Q: Which surface of the target, a DUF3806 domain-containing protein from Nocardia, does this 88-residue minibinder cover?

Target: MGEDRPYSEFELRRLAKQQVSPEFRAWLDREVDDLARLLHVVPRLAELDDPWTVDGLAAIEDAALVRFPNPGETVTDDEMAYLALCARGIGHTYLRAMGVGKWVWVQILDGNPIGAALEFPGIGVYVDPEESIRRVIFGREPATLARELHTLITWDTPVCP

Starting binder: MEEELERRLEYARRFLRAFEREVRNIGDPIVREALREFRETLREVERLLAEGYDVSFNIFVLYRRDPRGGSPPRPIEYLTYDATPRDA

Co-folded model of the target and the binder:
Amino acid sequence: MGEDRPYSEFELRRLAKQQVSPEFRAWLDREVDDLARLLHVVPRLAELDDPWTVDGLAAIEDAALVRFPNPGETVTDDEMAYLALCARGIGHTYLRAMGVGKWVWVQILDGNPIGAALEFPGIGVYVDPEESIRRVIFGREPATLARELHTLITWDTPVCP
Amino acid sequence: MEEELERRLEYARRFLRAFEREVRNIGDPIVREALREFRETLREVERLLAEGYDVSFNIFVLYRRDPRGGSPPRPIEYLTYDATPRDA
Repeated sequence: MGEDRPYSEFELRRLAKQQVSPEFRAWLDREVDDLARLLHVVPRLAELDDPWTVDGLAAIEDAALVRFPNPGETVTDDEMAYLALCARGIGHTYLRAMGVGKWVWVQILDGNPIGAALEFPGIGVYVDPEESIRRVIFGREPATLARELHTLITWDTPVCP
Repeated sequence: MEEELERRLEYARRFLRAFEREVRNIGDPIVREALREFRETLREVERLLAEGYDVSFNIFVLYRRDPRGGSPPRPIEYLTYDATPRDA
């Protein structure tokens, strides 16, 4: 847990450089292949006329719940790869539904590795789809991803329920 | 209260404890308000369950960023719910 303080000039320059890094470019360049791989491992997603919709989020969510019936604190490399594929599909869907936003390469919290997150500049937030899919498998509540997307869409005028 | 529901409630309670810990040194009023709202919503979910409602609830995490980029992101966690009376 860090204290609330501004970024230094070096941190700002590092953040800007990460957006043009070879690592991020390579991650972006894998999108087509990784989305195709996701369709392979989530067959219900491949059956949809348009996989990158709310119905697709439900398919990803259901598949993850089956794949991780009792998730543990430690995960194998294969499990991490599966969750990363889910996250890419979730993020792709959120970007299409929102119509704005982009992937960014950031370290959201101190101590975490740099990774892909969504930035929605109009609402001033980052979203981490790997956290979203982890909330699905640990929280196990129906329609987690669809509700998250709805919250993002309505964020400009939030209403407490 | 069913065992699967209690497991989901414990997950929400763990999220609240983590959120409290992560923001204990953050004075940002928006972050403090989000924490207060999460607490209140969780209490309402627990009350509705005790009153015999079927309640579904979801957590999501957003990271509020300074629009000018001058500060690290700050977590904001939300709990939302829908409640319907059970058939009794």

A: The binder's first strand runs beside the target strand at G124 to Y126 and across the helices bearing R135 and R147. Other parts reach the target's E141, W155 and N-terminal loop. All structures and binding effects here are computed, not measured, and may be mistaken.

Q: What does S71R do in the first trial?

A: It is predicted to boost binding and is carried forward. In a binder loop, serine only grazes target R5, P6 and Y7. The longer, positive arginine rests against R5 and P6 and forms a salt bridge with target D4, which probably explains the gain.

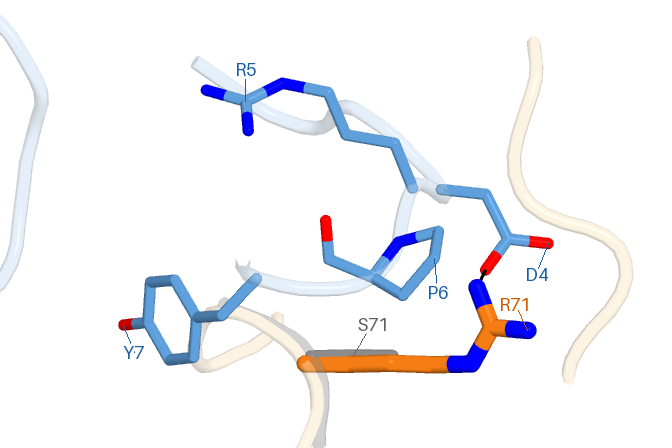
S71R, with the old side chain gray, the new one orange, and target D4, R5, P6 and Y7 blue. Each close-up shows one of several predicted models, with close polar atoms joined by dashes; the text goes by what most predictions agree on, which may be fewer bonds.

Q: What about F60W, in the first strand?

A: The modelled interaction gets much weaker, so F60 stays. Phenylalanine lies against target E148 and T151, whereas the tryptophan variant cannot be placed reliably. The larger ring may not fit against that helix.

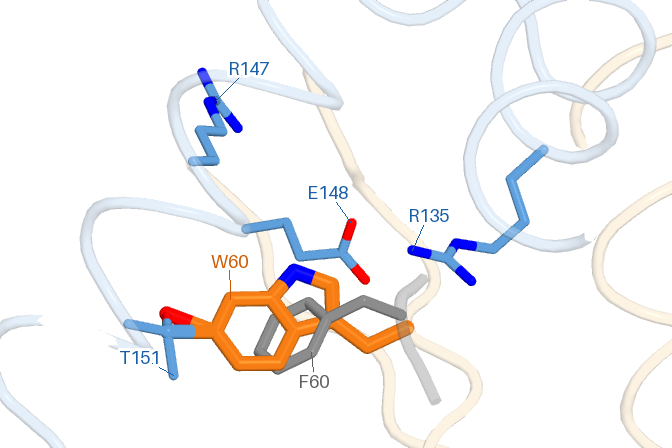
F60W beside target R135, R147, E148 and T151.

Q: And Y63R, further along that strand?

A: It is predicted to be very damaging and is dropped. Tyrosine touches target I108, L109 and Y126, pairs with the Y126 backbone and hydrogen-bonds to E131. Arginine yields no dependable complex, perhaps because a flexible, charged chain suits this largely nonpolar patch poorly.

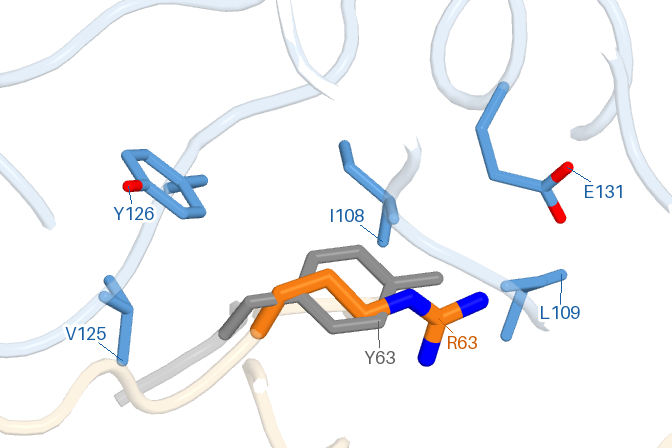
Y63R among target I108, L109, Y126 and E131.

Q: How does the loop change R65M fare?

A: It is predicted to boost binding greatly and joins S71R in the best design so far. Arginine's salt bridge to target E119 goes, but methionine keeps the backbone bond to G124 and adds packing against G124 and V125 to that against E119 and Y126. Binder F60 also gains target L152. Close packing seems to matter more here than charge pairing.

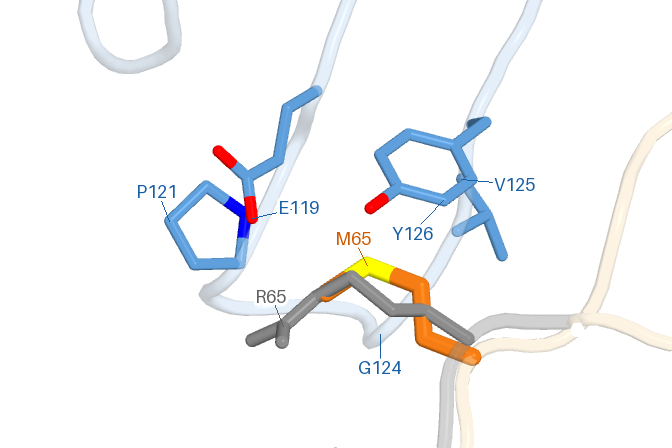
R65M with target E119, G124, V125 and Y126.

Q: What happens with G69P in the same loop?

A: The modelled interaction gets weaker, and glycine stays. It brushes target Y7 and L12, while proline makes no lasting contact, and binder R71 loses its hydrogen bond to the target D4 backbone. Rigid proline may restrict the loop's shape.

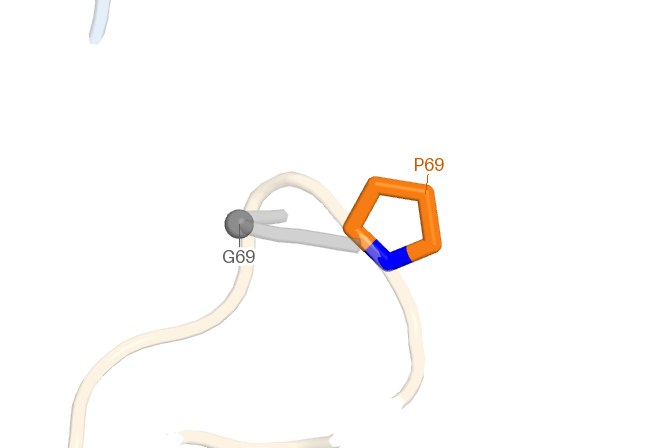
G69P, with no target residue close enough to be drawn.

Q: What does N58Y do in the first strand?

A: It is predicted to be neutral and is not kept. Asparagine hydrogen-bonds to target T144 and R147; tyrosine keeps only the R147 bond but leans on E141. Binder F57 loses its backbone bond to target E141, so gains and losses may cancel.

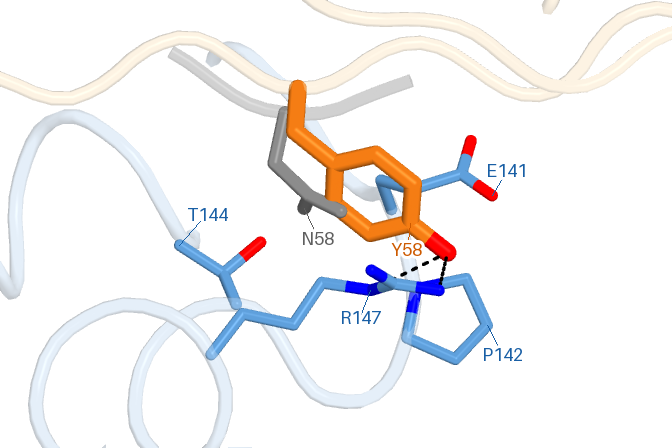
N58Y near target E141, P142, T144 and R147.

Q: And D82E, in the second strand?

A: This change is predicted to be tolerated, without benefit, so D82 remains. Both acids form a salt bridge with target R147, which apparently accommodates either length.

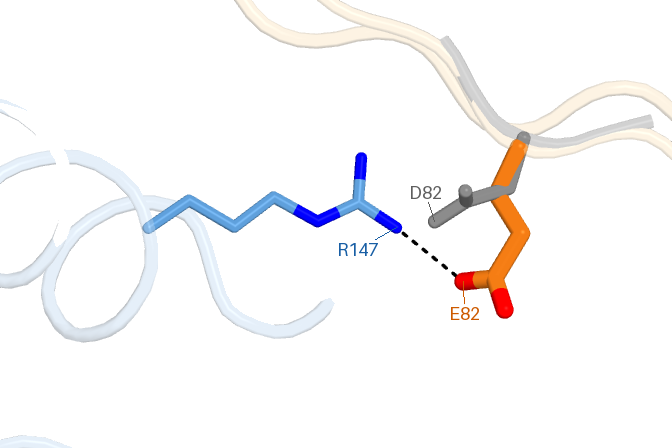
D82E opposite target R147.

Q: How does the trial of N58D turn out?

A: It is predicted to diminish binding and is set aside. Aspartate retains the hydrogen bond to target T144 and turns the one to R147 into a salt bridge. These contacts look favorable and do not explain the decline.

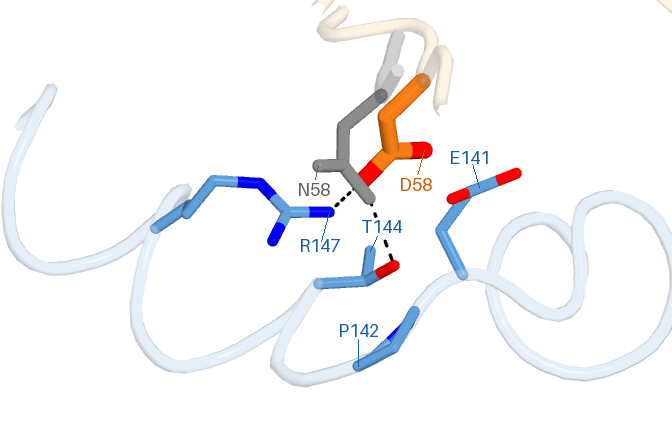
N58D with target E141, P142, T144 and R147.

Q: What comes of Y63F?

A: It is predicted to be deleterious, so tyrosine stays. Phenylalanine preserves the backbone pairing and the contacts with target I108, L109 and Y126. Lacking the hydroxyl, it loses the hydrogen bond and packing with target E131, which is the likely cost.

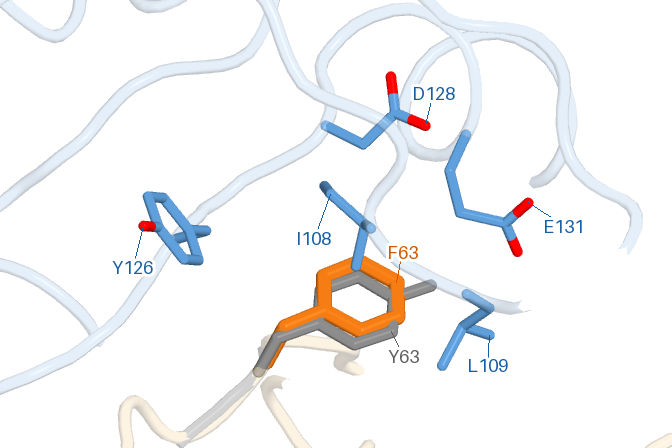
Y63F among target I108, L109, Y126, D128 and E131.

Q: And Y63M?

A: The modelled interaction gets much weaker, and the change is discarded. Methionine still meets target I108 and Y126 but loses both L109 and E131. A flat ring seems to cover this patch better than a slender chain.

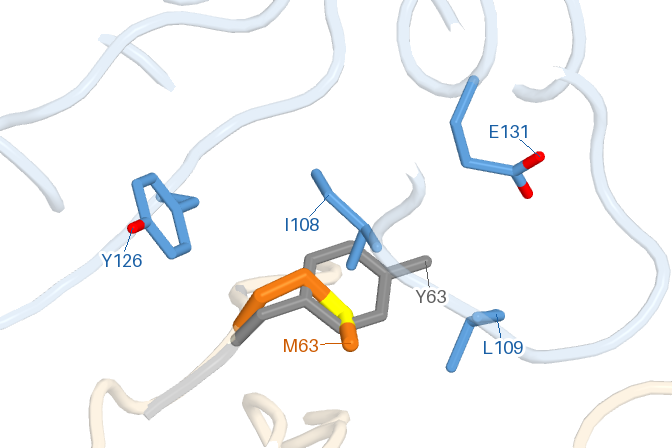
Y63M beside target I108, L109, Y126 and E131.

Q: What about Y63H?

A: Histidine is predicted to diminish binding and is not adopted. It keeps target I108, L109 and Y126 and hydrogen-bonds to E131, though it no longer packs against that residue. Binder F60 also loses target L152. Tyrosine's full reach may count alongside its ring and polar tip.

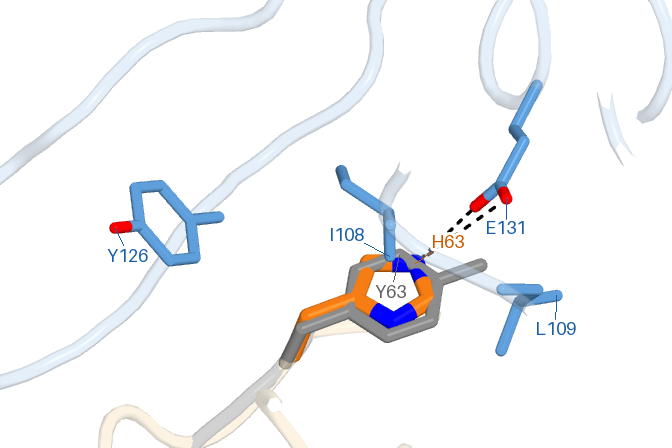
Y63H with target I108, L109, Y126 and E131.

Q: What is the effect of N25S, in another binder loop?

A: The modelled interaction is about unchanged, so N25 stays. Asparagine skims target D4, and serine skims G2 and D4. Neither appears to contribute much at this edge.

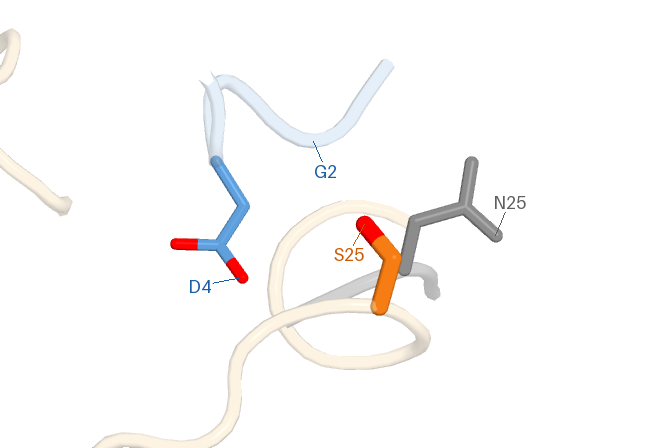
N25S near target G2 and D4.

Q: How does I59V do in the first strand?

A: It is predicted to be beneficial and enters the best design so far. The smaller valine gives up isoleucine's packing against target R135 but preserves the backbone hydrogen bond to it. Meanwhile, binder N58 bonds to the target P142 backbone, and binder R74 gains contacts with target E3 and D4. The benefit may be indirect, through a shift in how the binder sits.

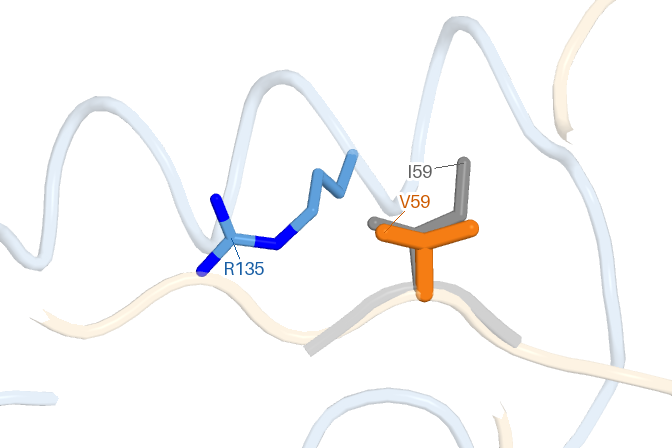
I59V next to target R135.

Q: And N25R?

A: It is predicted to be neutral and is left out. Asparagine hardly reaches target G2, whereas arginine lies against M1 and G2. Binder R71 and R74 lose hydrogen bonds to the target backbone nearby, possibly offsetting the added contact.

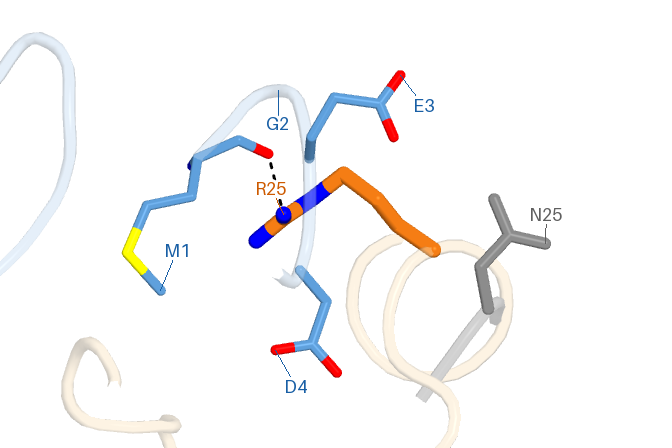
N25R by target M1, G2, E3 and D4, with the old binder laid onto the new pose.

Q: What does Y78I do in the second strand?

A: The modelled interaction gets stronger, and the change is kept. Both side chains rest on target W155, but with isoleucine, binder T80 engages target R147, and binder N58 trades its bond to the target P142 backbone for one to that of R135. A compact, branched side chain may let the strands settle more favorably.

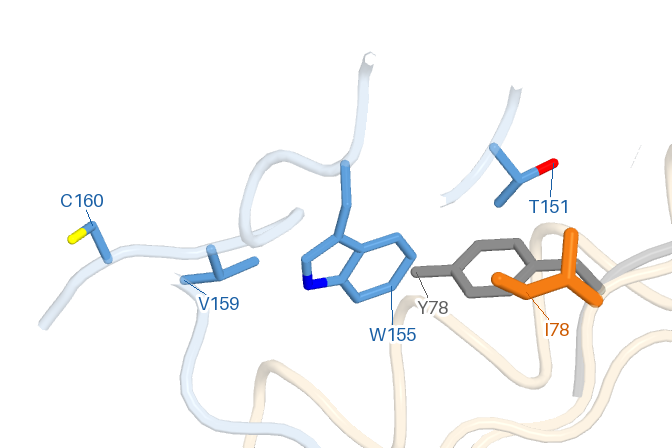
Y78I with target T151, W155, V159 and C160.

Q: What about F57Y, in the first strand?

A: It is predicted to be damaging, so F57 remains. The backbone hydrogen bond to target E141 gives way to simple packing, while binder N58 and T80 lose their bonds to target R135 and R147, respectively. The added hydroxyl may nudge the strand out of position.

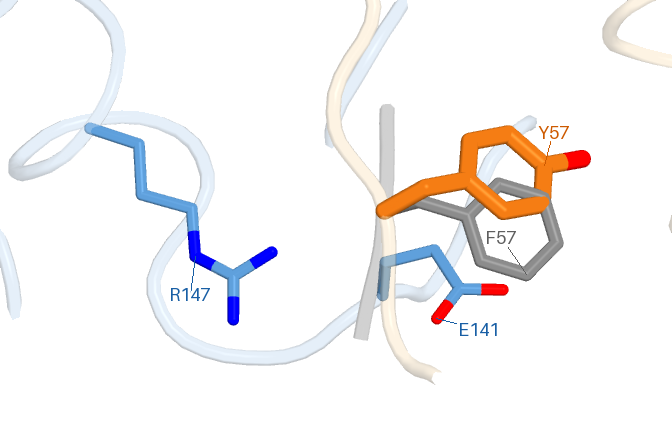
F57Y beside target E141 and R147.

Q: How does R8Q fare in the first helix?

A: It is predicted to diminish binding sharply, and R8 stays. Arginine forms a salt bridge with target E141. Uncharged glutamine still hydrogen-bonds to E141 and to the G139 backbone, but these bonds apparently cannot replace the charge pair. Binder N58 also loses contacts with target R135 and T144.

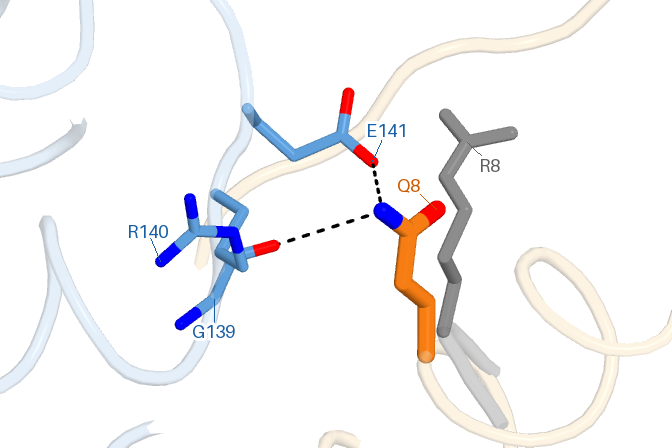
R8Q near target G139, R140 and E141.

Q: And L62F, in the first strand?

A: This change is predicted to be deleterious and is dropped. Leucine sits against target V125 and W155; phenylalanine also reaches V127, E148, T151 and L152. However, binder F60 loses target V127, and binder N58 loses its bond to target R135. The extra bulk may gain contacts at its neighbors' expense.

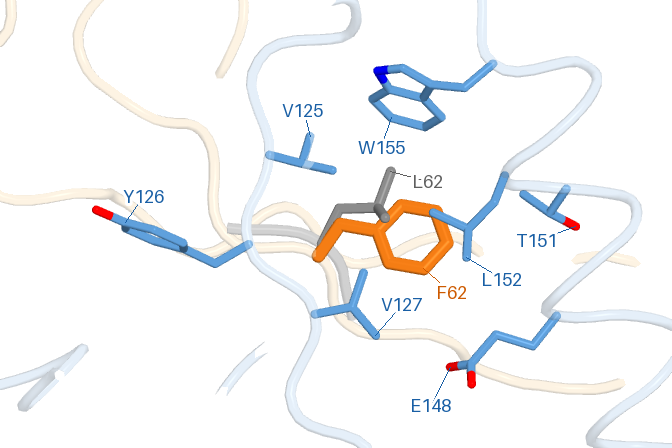
L62F among target V125, V127, E148, T151, L152 and W155.

Q: Which design is best overall?

A: The one combining I59V/R65M/S71R/Y78I. Its modelled interaction is much stronger than that of the start, and its interface is predicted with confidence.

Final binder: MEEELERRLEYARRFLRAFEREVRNIGDPIVREALREFRETLREVERLLAEGYDVSFNVFVLYRMDPRGGRPPRPIEILTYDATPRDA

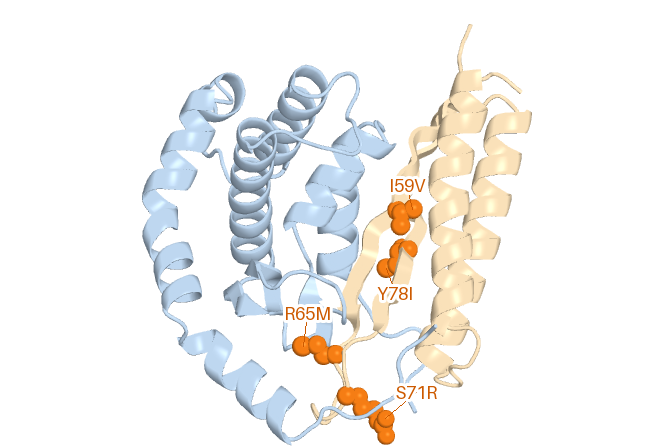
The whole final complex, with the target pale blue, the binder pale orange and side chains that differ from the start as orange spheres.

Q: What does this target want from a binder?

A: The predictions favor a strand and adjoining loop held by backbone hydrogen bonds, from binder positions 57, 59, 63 and 65 to target E141, R135, Y126 and G124, respectively. Along the strand, they prefer phenylalanine at 57 and 60, small valine at 59 and leucine at 62. Tyrosine suits 63, with a ring for target I108 and L109 and a hydroxyl for E131. Medium-sized nonpolar side chains do well at 65, against the target strand, and at 78, against target W155.

Around that center, they favor arginine at binder positions 8 and 71, facing target E141 and D4. Either acid serves at binder 82, position 58 accepts asparagine or tyrosine, and 25 is permissive. They disfavor larger side chains at 57, 60 and 62, aspartate at 58, proline at 69, loss of the charge at 8 and every replacement tried at 63. An extra contact or salt bridge does not by itself mean stronger predicted binding, so each change is best judged across the whole interface.